Side-chain substitutions in a minibinder against a nucleotidyltransferase

The site on this nucleotidyltransferase poses a mixed chemical problem. Aromatic and aliphatic side chains lie among charged groups and exposed backbone, so a binder has to cover nonpolar surface while supplying partners for any polar groups it buries. All structures and outcomes described here were computed, and none rests on a binding measurement.

Target sequence: MIIQTLKDIATRLKRGGIPCMVIGGQAVAVYGRPRFTEDIDITIALTPDEAEKILRAVDESFTILPEDAQRFVRETWVLPLEHRETKVRVDIIFSITPFEREAIEKAREIEIDDVSVPYALPEYLVVQKIMTGRVKDLEDVAGIMEVQGETIDIGEIERLIKTFGAGEEGKAWRNRWKKLKKELKR

Starting design, a helical minibinder of 70 residues: MLSEKEEQEILFSALEDRLYLLYQEKYYEDGGDLSDEDFEKEWEEKRKKFGNLEEFLDFAFELIEEALKQ

Predicted complex (target, then binder):
Amino acid sequence: MIIQTLKDIATRLKRGGIPCMVIGGQAVAVYGRPRFTEDIDITIALTPDEAEKILRAVDESFTILPEDAQRFVRETWVLPLEHRETKVRVDIIFSITPFEREAIEKAREIEIDDVSVPYALPEYLVVQKIMTGRVKDLEDVAGIMEVQGETIDIGEIERLIKTFGAGEEGKAWRNRWKKLKKELKR
Amino acid sequence: MLSEKEEQEILFSALEDRLYLLYQEKYYEDGGDLSDEDFEKEWEEKRKKFGNLEEFLDFAFELIEEALKQ
């Protein structure tokens, strides 16, 4: 049911010419410790002004949950969906930041049966979770770092934190990363 | 058919991570210095104060609008 929905949303976004990447729990499941996750989170390279494009792309297979979807997207930059056949929840997240746009441009294509599905790179997923810094987010980072081992690019993670963390909030990101590296002996 | 409560929880779940990030960014920009653990507690207490979806969406709109001015 998750795989069917993931293939359907990925196919529809590609057909609609909408650059995207899978993030959140589904991306964690691919790169980190296996864990149960029921929802699909996808970031797209559209602004709310372009909402009609995504609405048309998904309308056939997905229920659009907000009553006034264009207003909801304009106010929140999120479009919550539900797949009609599987009832799997999909949250479409409109990219706001240059970090998100760079992540989408560099997304990794993963083959699922006959469908190529773009995923955030593990380095980008790690930084995204460092930005929020919740306990559950940092646990996901630890799992990704452990499972990926030597294949994760520490230098790239640090480049991303420095590049996108220039503001006051970046001090928190650097502190979280420093603590996590020490705990993981990386 | 979803109840009004179920619909409210679905939409809240869809927005929470975005709002947590934006609220945190504003907090640090304004000079806040709580530990991560204490900030997470502050968020959870704020989250409990929303009485309905409209209050949550009003908060979301204000927070996102302010973030976009930058």

The binder's first helix ran across the site, from target F72 and P80 to target R134 and E169. Its second helix approached target V135 and R176, and its third lay against target E75, T76 and W77. Each candidate was made from the running best and compared with it. Substitutions always refer to the binder.

The first candidate was D17Y/L21I. D17 had formed a salt bridge with target R134, and L21 had rested against target M131 and T132. The candidate ranked far worse, and no reliable complex was predicted. Loss of the charge pair is a plausible cause, although the branched isoleucine may also have fitted poorly.

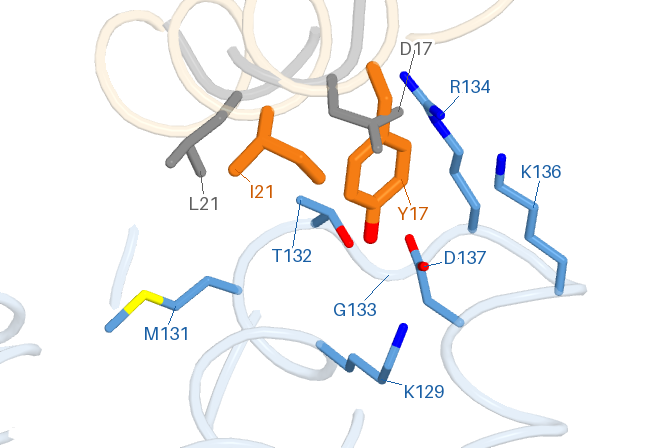
D17Y/L21I overlaid on the earlier pose near target M131, T132 and R134, with old side chains gray, new ones orange and target residues blue. Dashes in these pictures mark polar contacts in a single prediction; the text goes by what most predictions agree on, which may be fewer bonds.

E16R/D36S replaced a glutamate that grazed target R134 and an aspartate that paired with target R176. Predicted affinity decreased sharply, again without a dependable pose. Both substitutions removed negative charge beside target arginines, and the new arginine may have added repulsion.

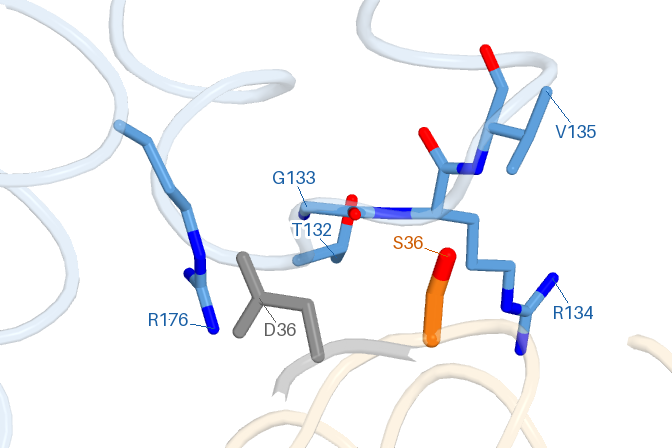
D36S overlaid on the earlier pose, with target R134, V135 and R176.

Y28M/D36W changed the same aspartate along with Y28, which lay against target E169 and A172. It was far inferior by the score. M28 still met target E169, but W36 only brushed target R176, and binder Q24 lost its hydrogen bonds to target T132 and R176. The polar network around that arginine had apparently been disrupted.

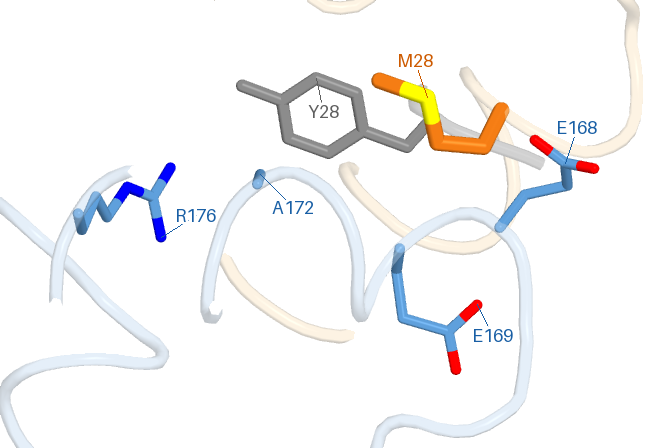
Y28M beside target E169, A172 and R176.

In L15N/E16D, the outgoing leucine had contacted target F72, T76 and V78, and the glutamate had lightly touched target R134. Predicted binding was improved, and this became the running best. N15 kept only the contacts with target T76 and V78, while D16 remained marginal. Elsewhere, binder E54 paired with target R71, and binder I64 reached target W77 and I96. The local contacts did not explain the gain, though a small shift in pose might.

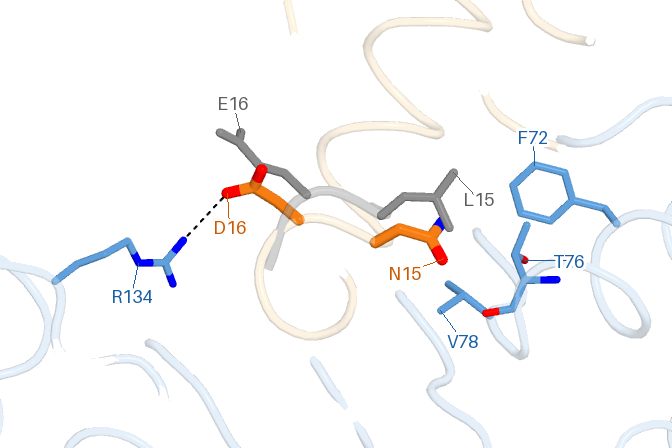
L15N/E16D with target F72, T76, V78 and R134.

R18Y/A60Y came next. R18 had hydrogen-bonded to the backbone of target F94, lain along target I96 and paired with target E100, while A60 touched target T76. Predicted affinity was much lower, and the binder could not be placed with confidence. Tyrosine cannot reproduce arginine's charge and multiple hydrogen-bond donors, and a ring at position 60 may have caused crowding.

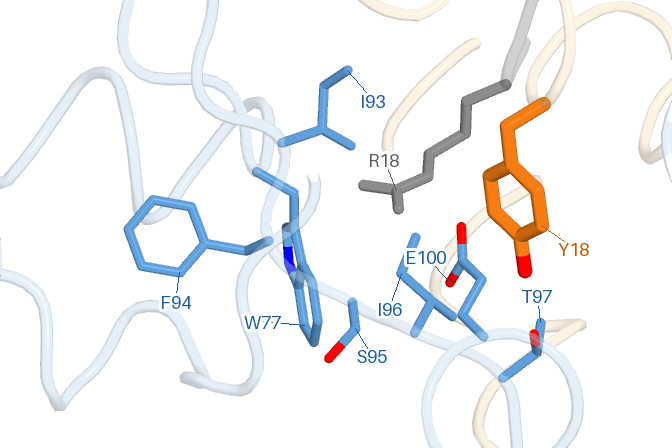
R18Y among target W77, F94, I96 and E100.

M1K/L11G altered a terminal methionine with no stable target contact and a leucine seated against target P66, F72 and P80. It ranked worse. K1 skimmed target L65 and E67, and G11 made only faint contact with target F72 and T76. Glycine probably left the nonpolar patch uncovered and may have loosened the helix.

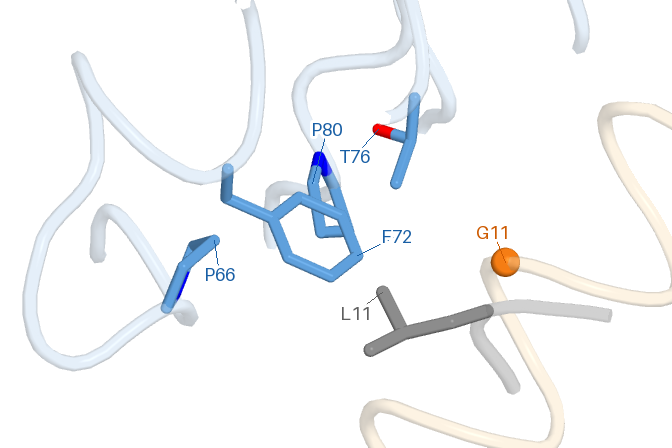
L11G with target P66, F72, T76 and P80.

L11Y/L22F changed that leucine again, together with L22, which had no consistent contact with the target. Predicted affinity increased, and both substitutions were carried forward. Y11 retained the leucine's partners, added target L65 and hydrogen-bonded to its backbone. F22 reached target I96 and T97. Either ring could have helped by covering more surface, with tyrosine also offering a hydroxyl at the polar rim.

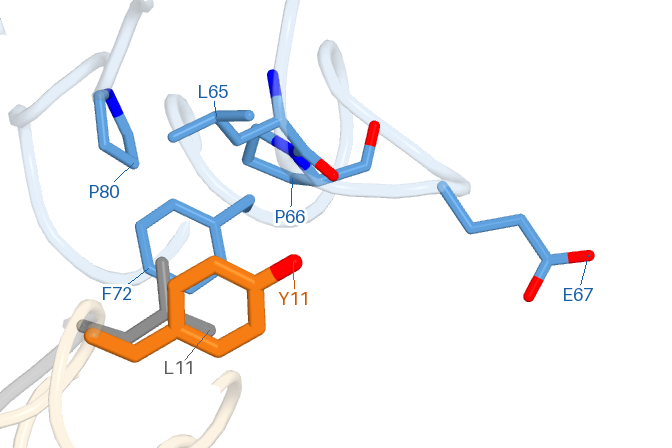
L11Y with target L65, P66, F72 and P80.

N15L/E29L replaced an asparagine that, in the running best, touched target V78 and hydrogen-bonded to target T76, and a glutamate near the like-charged target E169. Predicted binding was essentially unchanged, and the candidate was not kept. L15 regained target F72 and L29 met target E168, but binder Y28 lost contact with target E169 and A172. Gains and losses may have cancelled.

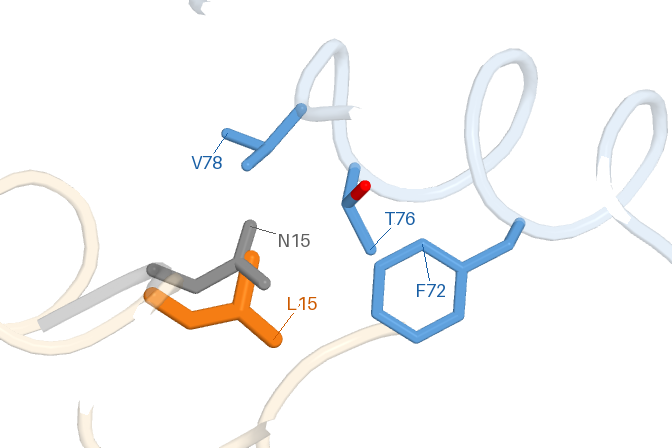
N15L against target F72, T76 and V78.

L57I/F61K addressed the third helix. L57 had contacted target F72 and E75, and F61 had lain against target E75 with a hydrogen bond between their backbones. Predicted binding was reduced. I57 added target T76, but K61 lost the backbone bond and formed no salt bridge with the glutamate. Binder N15 also parted from target T76, suggesting that the helices sat less well there.

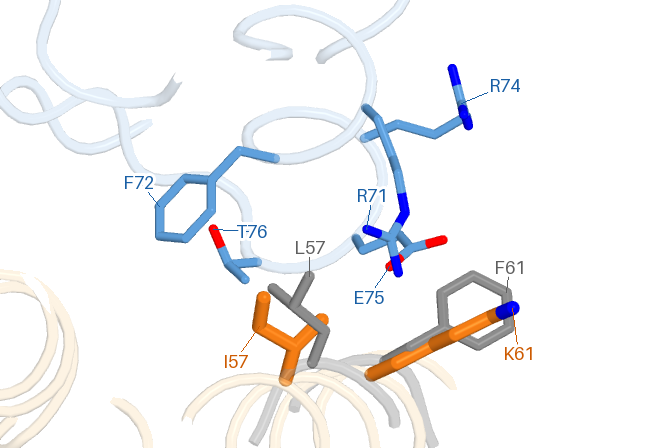
L57I/F61K with target F72, E75 and T76.

E7K/N15L combined a change at E7, which had no persistent target contact, with removal of the asparagine beside target T76 and V78. It was superior by the score and became the running best. K7 formed a salt bridge with target E67, L15 again reached target F72, and binder R18 gained a hydrogen bond to the backbone of target T76. Since N15L had brought no net gain alongside E29L, the new charge pair was a likely contributor, although it was never tested alone.

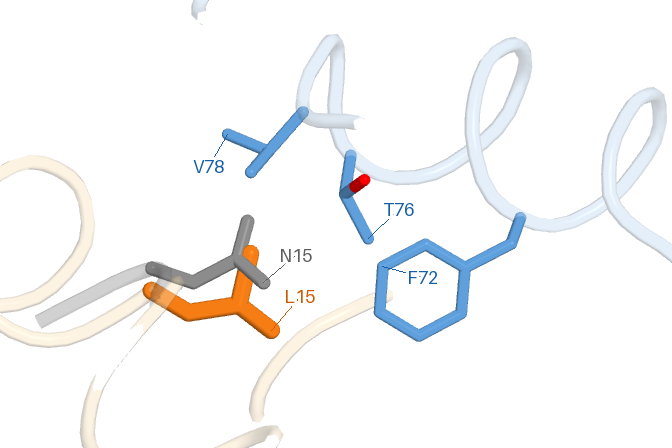
N15L with target F72, T76 and V78.

Q24G/E40W replaced two polar residues. Q24 had hydrogen-bonded to target R176 and the backbone of target T132, while E40 lay against target R134 and bonded to the backbone of target V135. Predicted affinity fell steeply, and no credible pose emerged. Glycine has no side chain to bridge these groups, and tryptophan is a bulky, uncharged substitute for glutamate, so either could have been responsible.

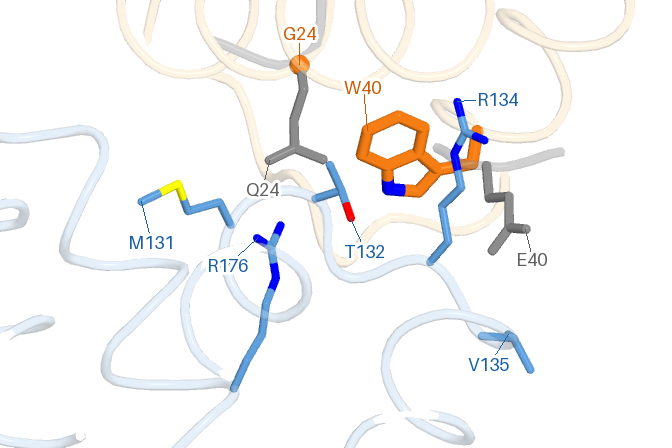
Q24G/E40W overlaid on the earlier pose, with target T132, R134, V135 and R176.

In Y20D/F22V, the tyrosine had covered target T132 and R134, and the phenylalanine by then only grazed target I96. The candidate ranked far worse, with its placement uncertain. Aspartate offered a charge complementary to the arginine, but was probably too short to replace the ring's packing.

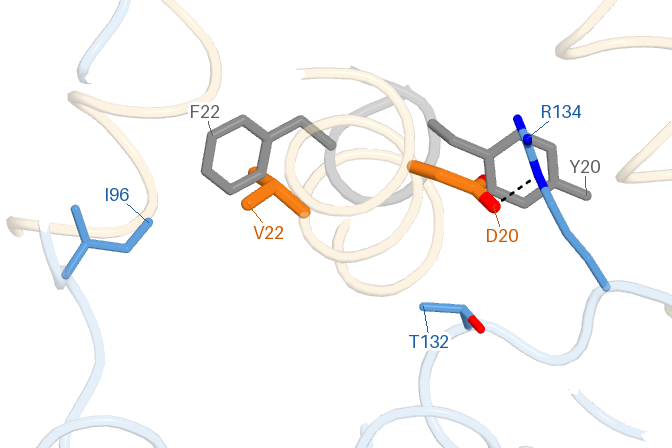
Y20D/F22V overlaid on the earlier pose, with target I96, T132 and R134.

Y20E/L21S changed the same tyrosine and the adjacent leucine, which rested on target M131. Predicted binding was greatly reduced. E20 touched only target R134, S21 met target T132 instead of M131, and binder D16 lost a salt bridge to target R134 present in the running best. Stripping nonpolar cover from this stretch probably unsettled the neighboring polar contacts.

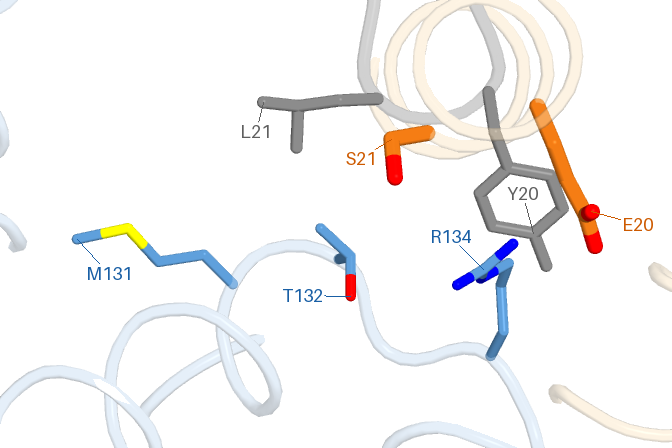
Y20E/L21S with target M131, T132 and R134.

F22Q/L57F involved two residues in light contact, F22 with target I96 and L57 with target F72. It was far inferior by the score. Q22 found no stable partner, whereas F57 packed against target F72. Binder A14 lost target P80, and binder F61 and R18 lost contacts with target T76. The larger ring may have displaced the helices, but these changes did not clearly account for so large a decline.

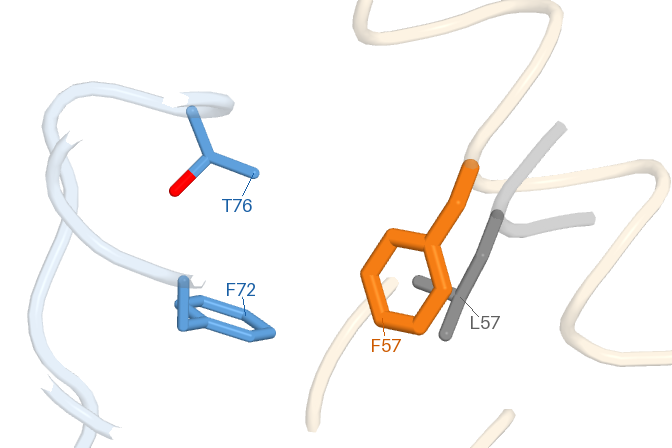
L57F beside target F72 and T76.

D17M/Y20F altered the aspartate paired with target R134 and the tyrosine over target T132 and R134. Predicted affinity was much lower, and no trustworthy complex was obtained. Because phenylalanine preserves the ring, the missing carboxylate was the more likely cause, consistent with D17Y/L21I. A role for the tyrosine hydroxyl could not be excluded.

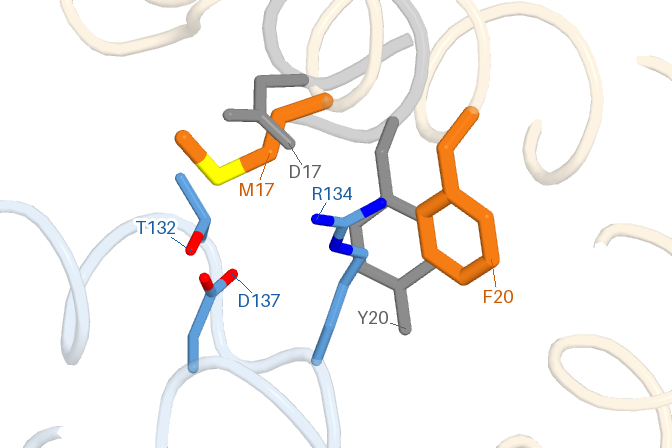
D17M/Y20F overlaid on the earlier pose, with target T132, R134 and D137.

The best design overall carried E7K/L11Y/E16D/L22F, with position 15 restored to leucine. It ranked far better than the start, and its interface was predicted with confidence.

Final sequence: MLSEKEKQEIYFSALDDRLYLFYQEKYYEDGGDLSDEDFEKEWEEKRKKFGNLEEFLDFAFELIEEALKQ

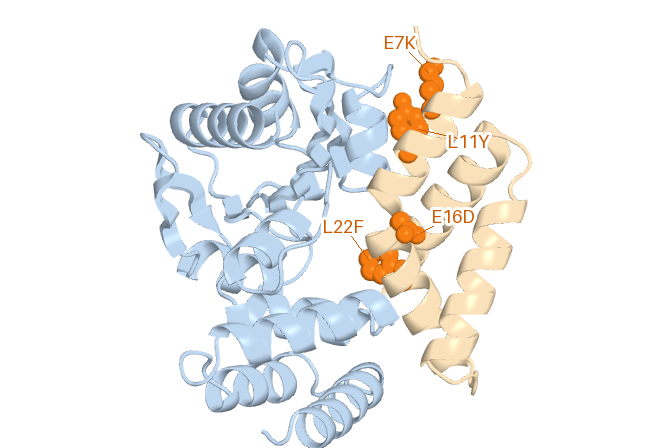
The final complex, with the target pale blue, the binder pale orange and side chains that differ from the start as orange spheres.

Although substitutions were tested only in pairs, the predictions favor a consistent arrangement. Target R134 and R176 call for carboxylates at binder positions 16, 17 and 36, supported by hydrogen bonds from binder Q24 and E40. Arginine at binder position 18 suits target E100 and the nearby backbone, and lysine at position 7 complements target E67. The patch around target P66, F72 and P80 favors a large side chain at binder position 11, with tyrosine also reaching the backbone of target L65. Target M131 and T132 favor cover from binder L21 and Y20, while binder F61, I64 and L68 line target E75 to W77. Binder position 15 accepts leucine or asparagine, and phenylalanine appears worth retaining at 22. The predictions argue against removing acidic groups beside the target arginines, trading packed side chains for glycine or small polar ones, and putting bulky rings in place of the binder's charged anchors.